# Fitting a minibinder to a Serratia tail fiber assembly protein

This site on the Serratia tail fiber assembly protein poses a problem of mixed chemistry. A helix displays methionine and leucine between acidic side chains, while neighboring strands and loops offer hydroxyls, amides and aromatic rings. A 64-residue minibinder has to cover nonpolar surface without stranding polar groups away from water. None of these binders has been made or tested, so all structures and binding effects are predictions.

Target sequence: MMAYKFSAKTNSFYPAAMLEDYRQAGTLPDDLIDTDEEEYRTYTATPPVGKVRGANEHGAPAWVIPPPPTQEQLEMAALLEKNRRTEEAEAYIAPLARAEKYDIATPEERGLLVSWEKYSVQLSRIKPEAAPDIDWPQPPQ

Starting binder: SSNSYFPMLTEEQLEEAIKQAKKLGDKEAEKVFEDLLEAYRRGDYPRYNALAKKGVKLFKKLFR

Backbone model:
Amino acid sequence: MMAYKFSAKTNSFYPAAMLEDYRQAGTLPDDLIDTDEEEYRTYTATPPVGKVRGANEHGAPAWVIPPPPTQEQLEMAALLEKNRRTEEAEAYIAPLARAEKYDIATPEERGLLVSWEKYSVQLSRIKPEAAPDIDWPQPPQ
Amino acid sequence: SSNSYFPMLTEEQLEEAIKQAKKLGDKEAEKVFEDLLEAYRRGDYPRYNALAKKGVKLFKKLFR
């Protein structure tokens, strides 16, 4: 009796002792196979570089090349990148805007402020749902 | 052919989402992302998948 079973459909290991709990919850797949302790330890450990856990043609766990991202995954990556760039721009703008407000900005600082503010406006117009077809603005040099 | 799985929210995205939820004081989102991250790290994909749709909705809210 193996301690864990694996489902290729869900790419998941299920404790054999808890199968009834998953069945009651409506989340028990119909393609479970037995796995031994070495398979469980191998495929729940850190993957090799460039690989992820998947299943082979026999429904057993295996290291596979990651599939391409889905549209929703691309949109979420774009949301995170937009946020990172926006926070960076805000960090540059805040001290430059204070220097301008109190009339101590150098000409170089005023030029940088304009560049970062224009960049920030361009970022605000980025639509993450258009990923991967996003024309990211270039940050100020 | 293989039955590949690539999680809807990656470990890195979940870590960033937890940081953002804490920054914004969103305790519900923080808990959901922590549960997703724990489930991912354990390989408990049934639990991960049960929470994933809610996690995606909250992620989009946090980073809007």
């Amino acid at each position: 009796m193996m301690a864990y079973k694996f489902s290729a459909k869900t790419n998941s290991f299920y404790p054999a002792a808890m199968l009834e709990d998953y069945r009651q919850a409506g989340t028990l797949p119909d393609d479970l196979i037995d796995t031994d302790e070495e398979e469980y330890r191998t495929y729940t450990a850190t993957p090799p570089v460039g690989k992820v856990r998947g299943a082979n043609e026999h429904g057993a766990p295996a290291w596979v090349i990651p599939p391409p991202p889905t549209q929703e995954q691309l949109e979420m990556a774009a949301l995170l990148e937009k946020n990172r760039r926006t926070e960076e721009a805000e960090a540059y703008i805040a001290p430059l805007a204070r220097a301008e407000k109190y009339d101590i900005a150098t000409p170089e600082e005023r030029g940088l402020l304009v560049s970062w503010e224009k960049y920030s406006v361009q970022l605000s117009r980025i639509k993450p749902e258009a990923a991967p077809d996003i024309d990211w603005p270039q940050p100020p040099q | 052919s293989s039955n590949s799985y690539f999680p809807m929210l990656t470990e890195e995205q979940l870590e960033e989402a937890i940081k953002q939820a804490k920054k914004l004081g969103d305790k519900e989102a923080e808990k959901v992302f922590e549960d997703l991250l724990e489930a991912y790290r354990r390989g408990d994909y049934p639990r991960y998948n049960a929470l994933a749709k809610k996690g995606v909705k909250l992620f989009k809210k946090l980073f809007r």

Each variant is compared with the parent sequence, meaning the best design up to that point.

## Against the target helix

Swapping V to W at position 56 and F to Y at position 59, both in the binder's third helix, is computed to be strongly unfavorable. In the parent sequence, V56 rests on target E72 and M76, and F59 on M76 and L79. The variant cannot be placed reliably, so its contacts are unknown. Added bulk or a buried hydroxyl may spoil the fit.

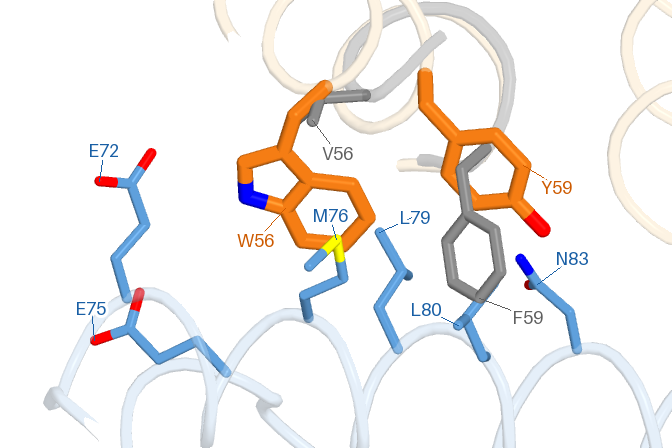
V to W at position 56 and F to Y at position 59 near target E72, M76 and L79, with old side chains gray, new ones orange and target residues blue. Here and below, any dashes link polar atoms that lie close in one sampled model; only those that persist from model to model count as bonds in the text.

A turn further along, F to I at position 63 is also computed to be highly unfavorable. The ring spans target L79, L80 and N83, whereas isoleucine misses L80. Binder Q13 picks up that leucine, but binder K60 loses its salt bridge to target E72. The patch seems to need the ring's reach as well as its hydrophobicity.

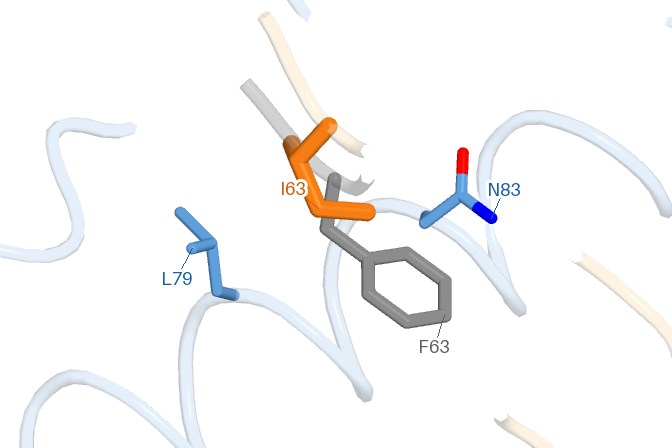
F to I at position 63 beside target L79 and N83, with the old binder laid onto the new pose.

## Along the strands and loops

Y to T at position 45, early in the third helix, is computed to be neutral, and the parent sequence stays. Tyrosine lies against target S12 and R53. Threonine still meets S12 and hydrogen-bonds to R53, perhaps making up for the missing ring.

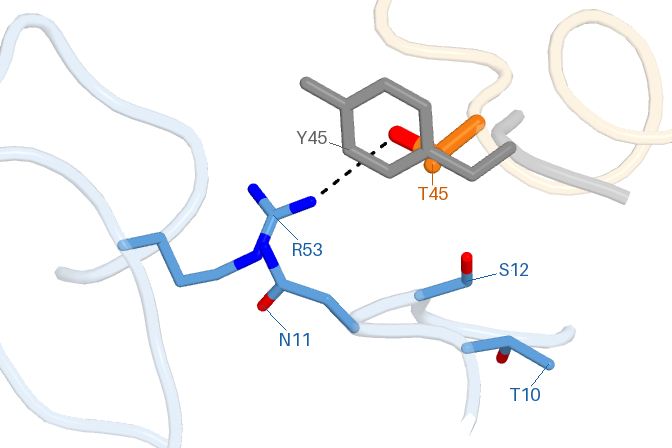
Y to T at position 45 near target N11, S12 and R53.

In the binder's N-terminal loop, S to K at position 4 with F to R at position 6 makes little computed difference and is not kept. Where serine only grazes the target, lysine hydrogen-bonds with A8 and N11. Phenylalanine covers target V52, P66 and P67; arginine lies along P66, P69 and Q73 and bonds to the P67 backbone. These polar gains may be offset by binder Y5 leaving target N11 and binder M8 leaving target M76.

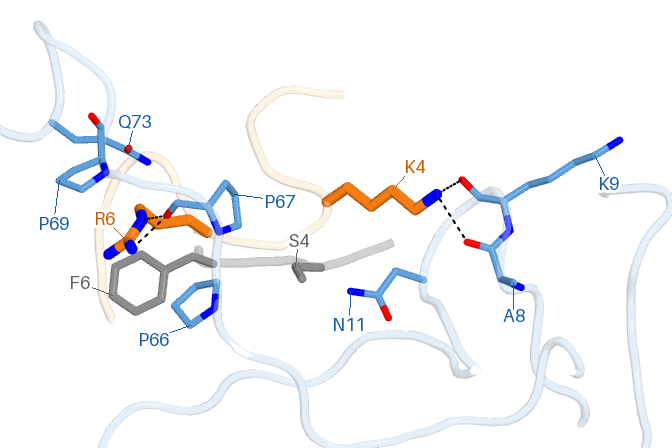
S to K at position 4 and F to R at position 6 among target A8, N11, P66, P67 and Q73.

## Around the target's M76 and Q73

The pairing of S to E at position 4 and F to R at position 59 is computed to be very unfavorable. Glutamate finds no lasting partner. Arginine keeps the ring's contacts with target M76 and L79 and adds a salt bridge to E75, yet the binder shifts and its M8 loses target E72 and M76. Charge may suit this nonpolar patch poorly, though neither swap is tested alone.

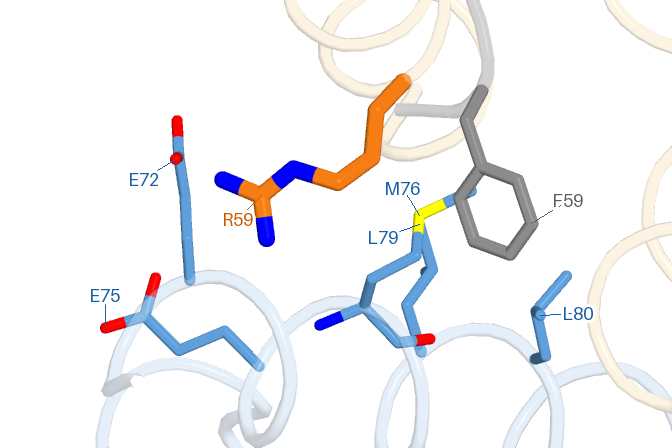
F to R at position 59 near target E75, M76 and L79.

L to R at position 9 and D to M at position 44, both in binder loops, are together computed to be strongly unfavorable. Originally L9 sits on target M76, and D44 only brushes target Y22. No dependable pose emerges for the variant. Putting a charge against methionine is a plausible cause, but position 44 could contribute.

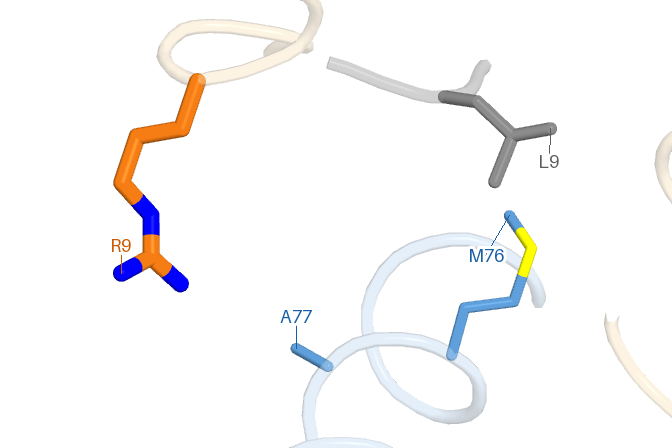
L to R at position 9 near target M76 and A77, with the variant laid onto the earlier design's pose.

Changing P to S at position 7 and V to A at position 32 is computed to be unfavorable. The loop backbone at 7 keeps its hydrogen bond to target Q73, and position 32, in the second helix, has no stable target contact either way. Binder Y5 and M8 lose their packing on target N11 and E72, respectively. A looser loop or weaker internal packing could be responsible.

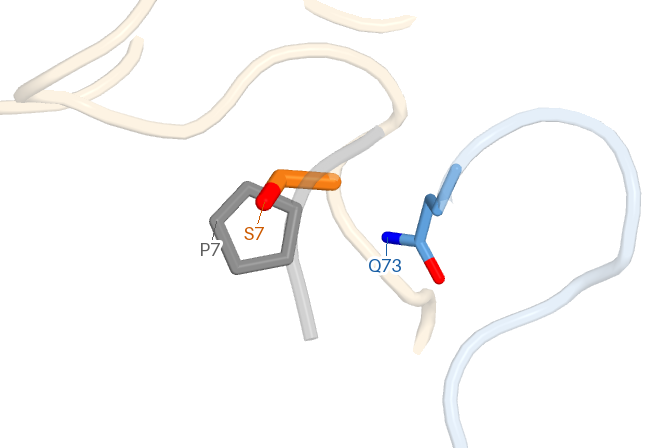
P to S at position 7 beside target Q73.

With M to S at position 8 and F to T at position 63, the computed effect is severely unfavorable. Methionine stretches across target E72, Q73 and M76, while serine scarcely reaches the first two. Threonine, like isoleucine, loses target L80. Both swaps remove nonpolar surface, which new contacts from binder Q13 and Q20 apparently cannot replace.

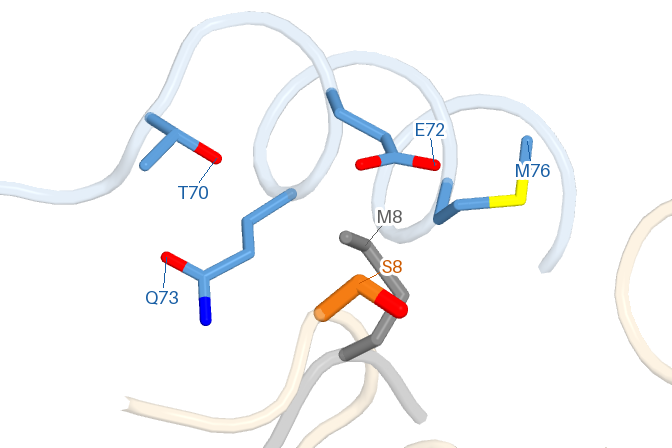
M to S at position 8 near target E72, Q73 and M76.

## The ends of the third helix and the N-terminal loop

P to S at position 7, now with P to H at position 46, is computed to be neutral and is not carried forward. The backbone bond from 7 to target Q73 persists. Histidine gives up proline's contacts with target S12, Y14 and Y22 for T27. Binder Y5 and M8 lose the same contacts as in the earlier serine 7 variant, so those losses alone do not explain the differing outcomes.

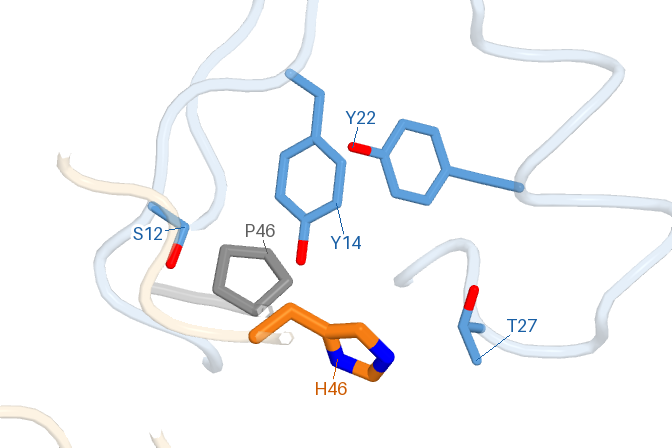
P to H at position 46 among target S12, Y14, Y22 and T27.

Combining N to D at position 3 with K to G at position 60 is computed to be favorable, and this becomes the parent sequence. Both positions actually lose interactions: residue 3 its backbone bond with target A55, and residue 60 its salt bridge to E72 and most of its contact with L79. Elsewhere, hydrogen bonds form from binder S4 to the target A8 backbone, from the binder M8 backbone to target Q73, and between the backbones of binder G43 and target F13. The gain may come from this reseating, and neither swap can take sole credit.

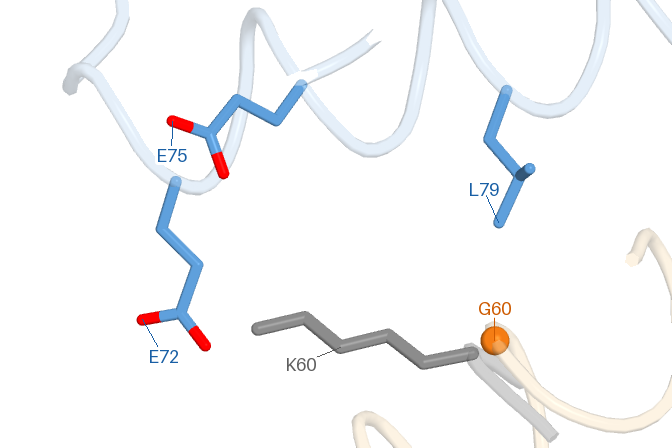
K to G at position 60 near target E72, E75 and L79.

## The loops and their backbone bonds

On this parent sequence, Y to K at position 5 with G to R at position 43 is computed to be unfavorable. Residue 5 keeps a backbone bond to target N11 but moves its packing from T10 to K9. Arginine reaches target T44, abandoning glycine's backbone bonds to S12 and F13, and binder Y45 also loses its bond to S12. Glycine may allow a close approach to the strand that a side chain prevents.

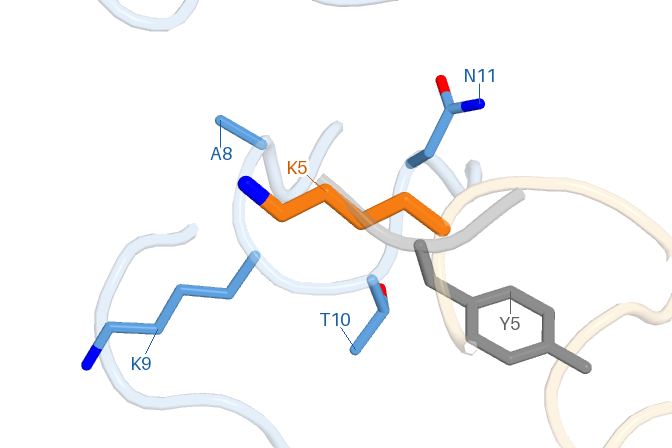
Y to K at position 5 near target K9, T10 and N11.

The computed result for Y to F at position 5 with M to Q at position 8 is unfavorable too. Phenylalanine preserves tyrosine's contacts with target T10 and N11, but glutamine only skims E72, Q73 and M76, where methionine fits closely. Binder G43 and Y45 also lose bonds to the strand. Polarity at position 8 is the likelier cause, although it is not isolated.

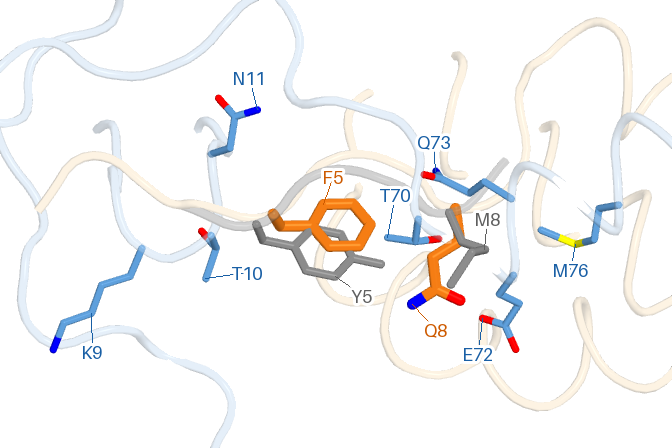
Y to F at position 5 and M to Q at position 8 near target T10, N11, Q73 and M76.

By itself, P to K at position 7 is computed to be strongly unfavorable. Its backbone bond to target Q73 survives, but the binder moves and its M8 comes away from Q73 and M76. Proline probably helps position its neighbor, a role that serine seems to disturb less than lysine does.

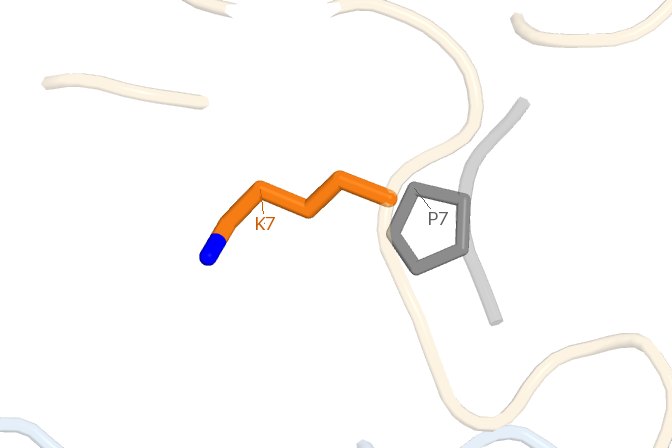
P to K at position 7, with no target residue close enough to be drawn.

The swap of Y to T at position 5 is computed to be unfavorable. Threonine retains neither the packing on target T10 nor the backbone bond to N11, and binder S4 and M8 lose their hydrogen bonds to target A8 and Q73. A large side chain here may steady the whole loop.

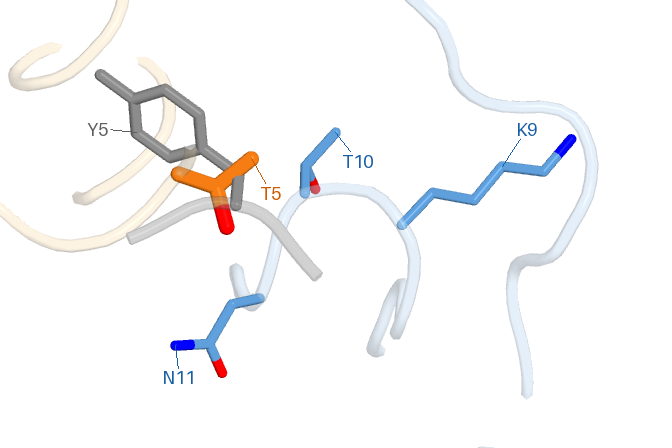
Y to T at position 5 beside target K9, T10 and N11.

## Beside the target's Y14 and L80

P to E at position 46 is computed to be favorable and joins the parent sequence. Proline simply rests on target S12 and Y14, whereas glutamate hydrogen-bonds to S12 through its backbone and to Y14 through its side chain. Replacing proline frees a backbone NH, but histidine has one too and makes neither bond in its earlier setting. The carboxylate's pairing with the tyrosine hydroxyl therefore probably matters.

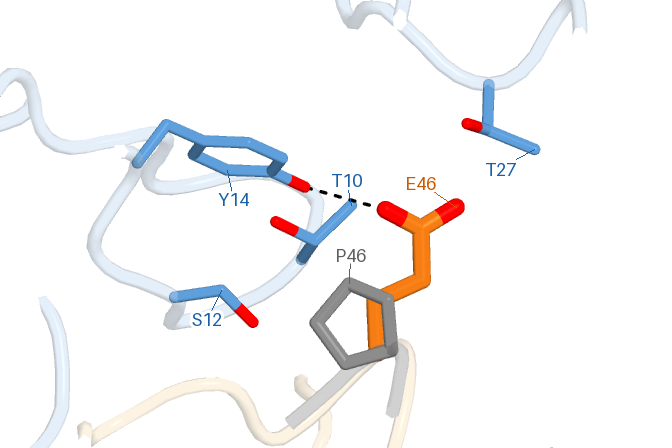
P to E at position 46 near target S12 and Y14.

In the first helix, A to M at position 17 is computed to be highly unfavorable. Alanine has no persistent target contact, and methionine hardly reaches L80. Meanwhile binder P7 and M8 lose their backbone bonds to target Q73, and binder V56 leaves target E72. The extra bulk may disturb the binder's own packing, though the contacts do not establish this.

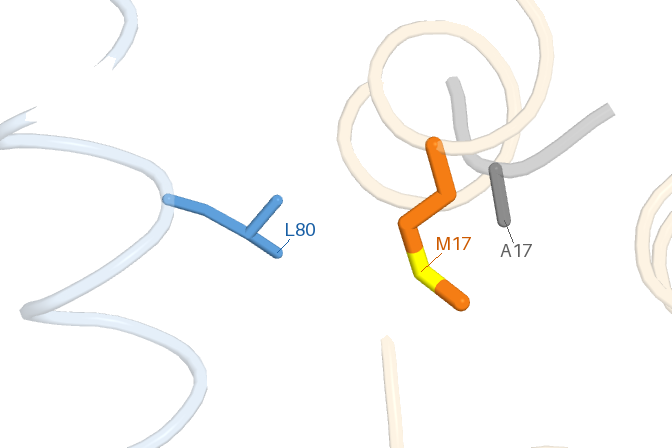
A to M at position 17 near target L80.

## The whole interface

The best design carries N to D at position 3, P to E at position 46 and K to G at position 60, and is predicted to bind better than the start.

Final binder: SSDSYFPMLTEEQLEEAIKQAKKLGDKEAEKVFEDLLEAYRRGDYERYNALAKKGVKLFGKLFR

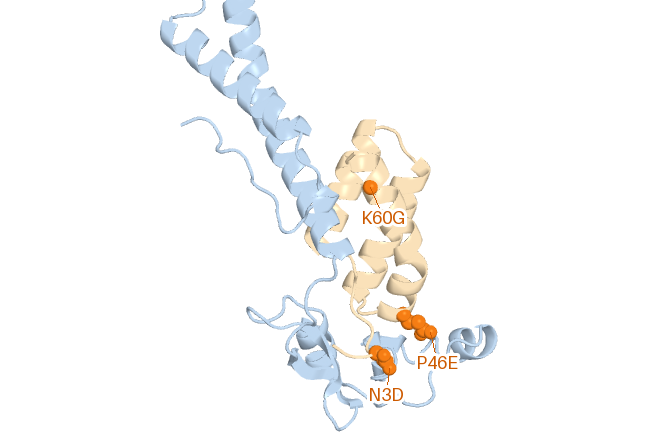
The whole final complex, with the target pale blue, the binder pale orange and the side chains that differ from the start as orange spheres.

The predictions favor a nonpolar cover over target M76, L79 and L80, supplied by binder M8, L9, V56, F59 and F63, with the clearest case for an aromatic ring at 63. In the binder's N-terminal loop they favor a ring at 5 and proline at 7, alongside backbone bonds to target N11 and Q73. Against the strand from target S12 to Y14, they favor glutamate at binder position 46 and probably glycine at 43, while 45 accepts tyrosine or threonine. The salt bridge from binder position 60 appears dispensable.

They argue against polar or charged replacements in the nonpolar cover, and against added bulk at binder position 17 and possibly 56. A new salt bridge or hydrogen bond is not expected to help if the binder's M8 loses its seat on target M76 in the exchange.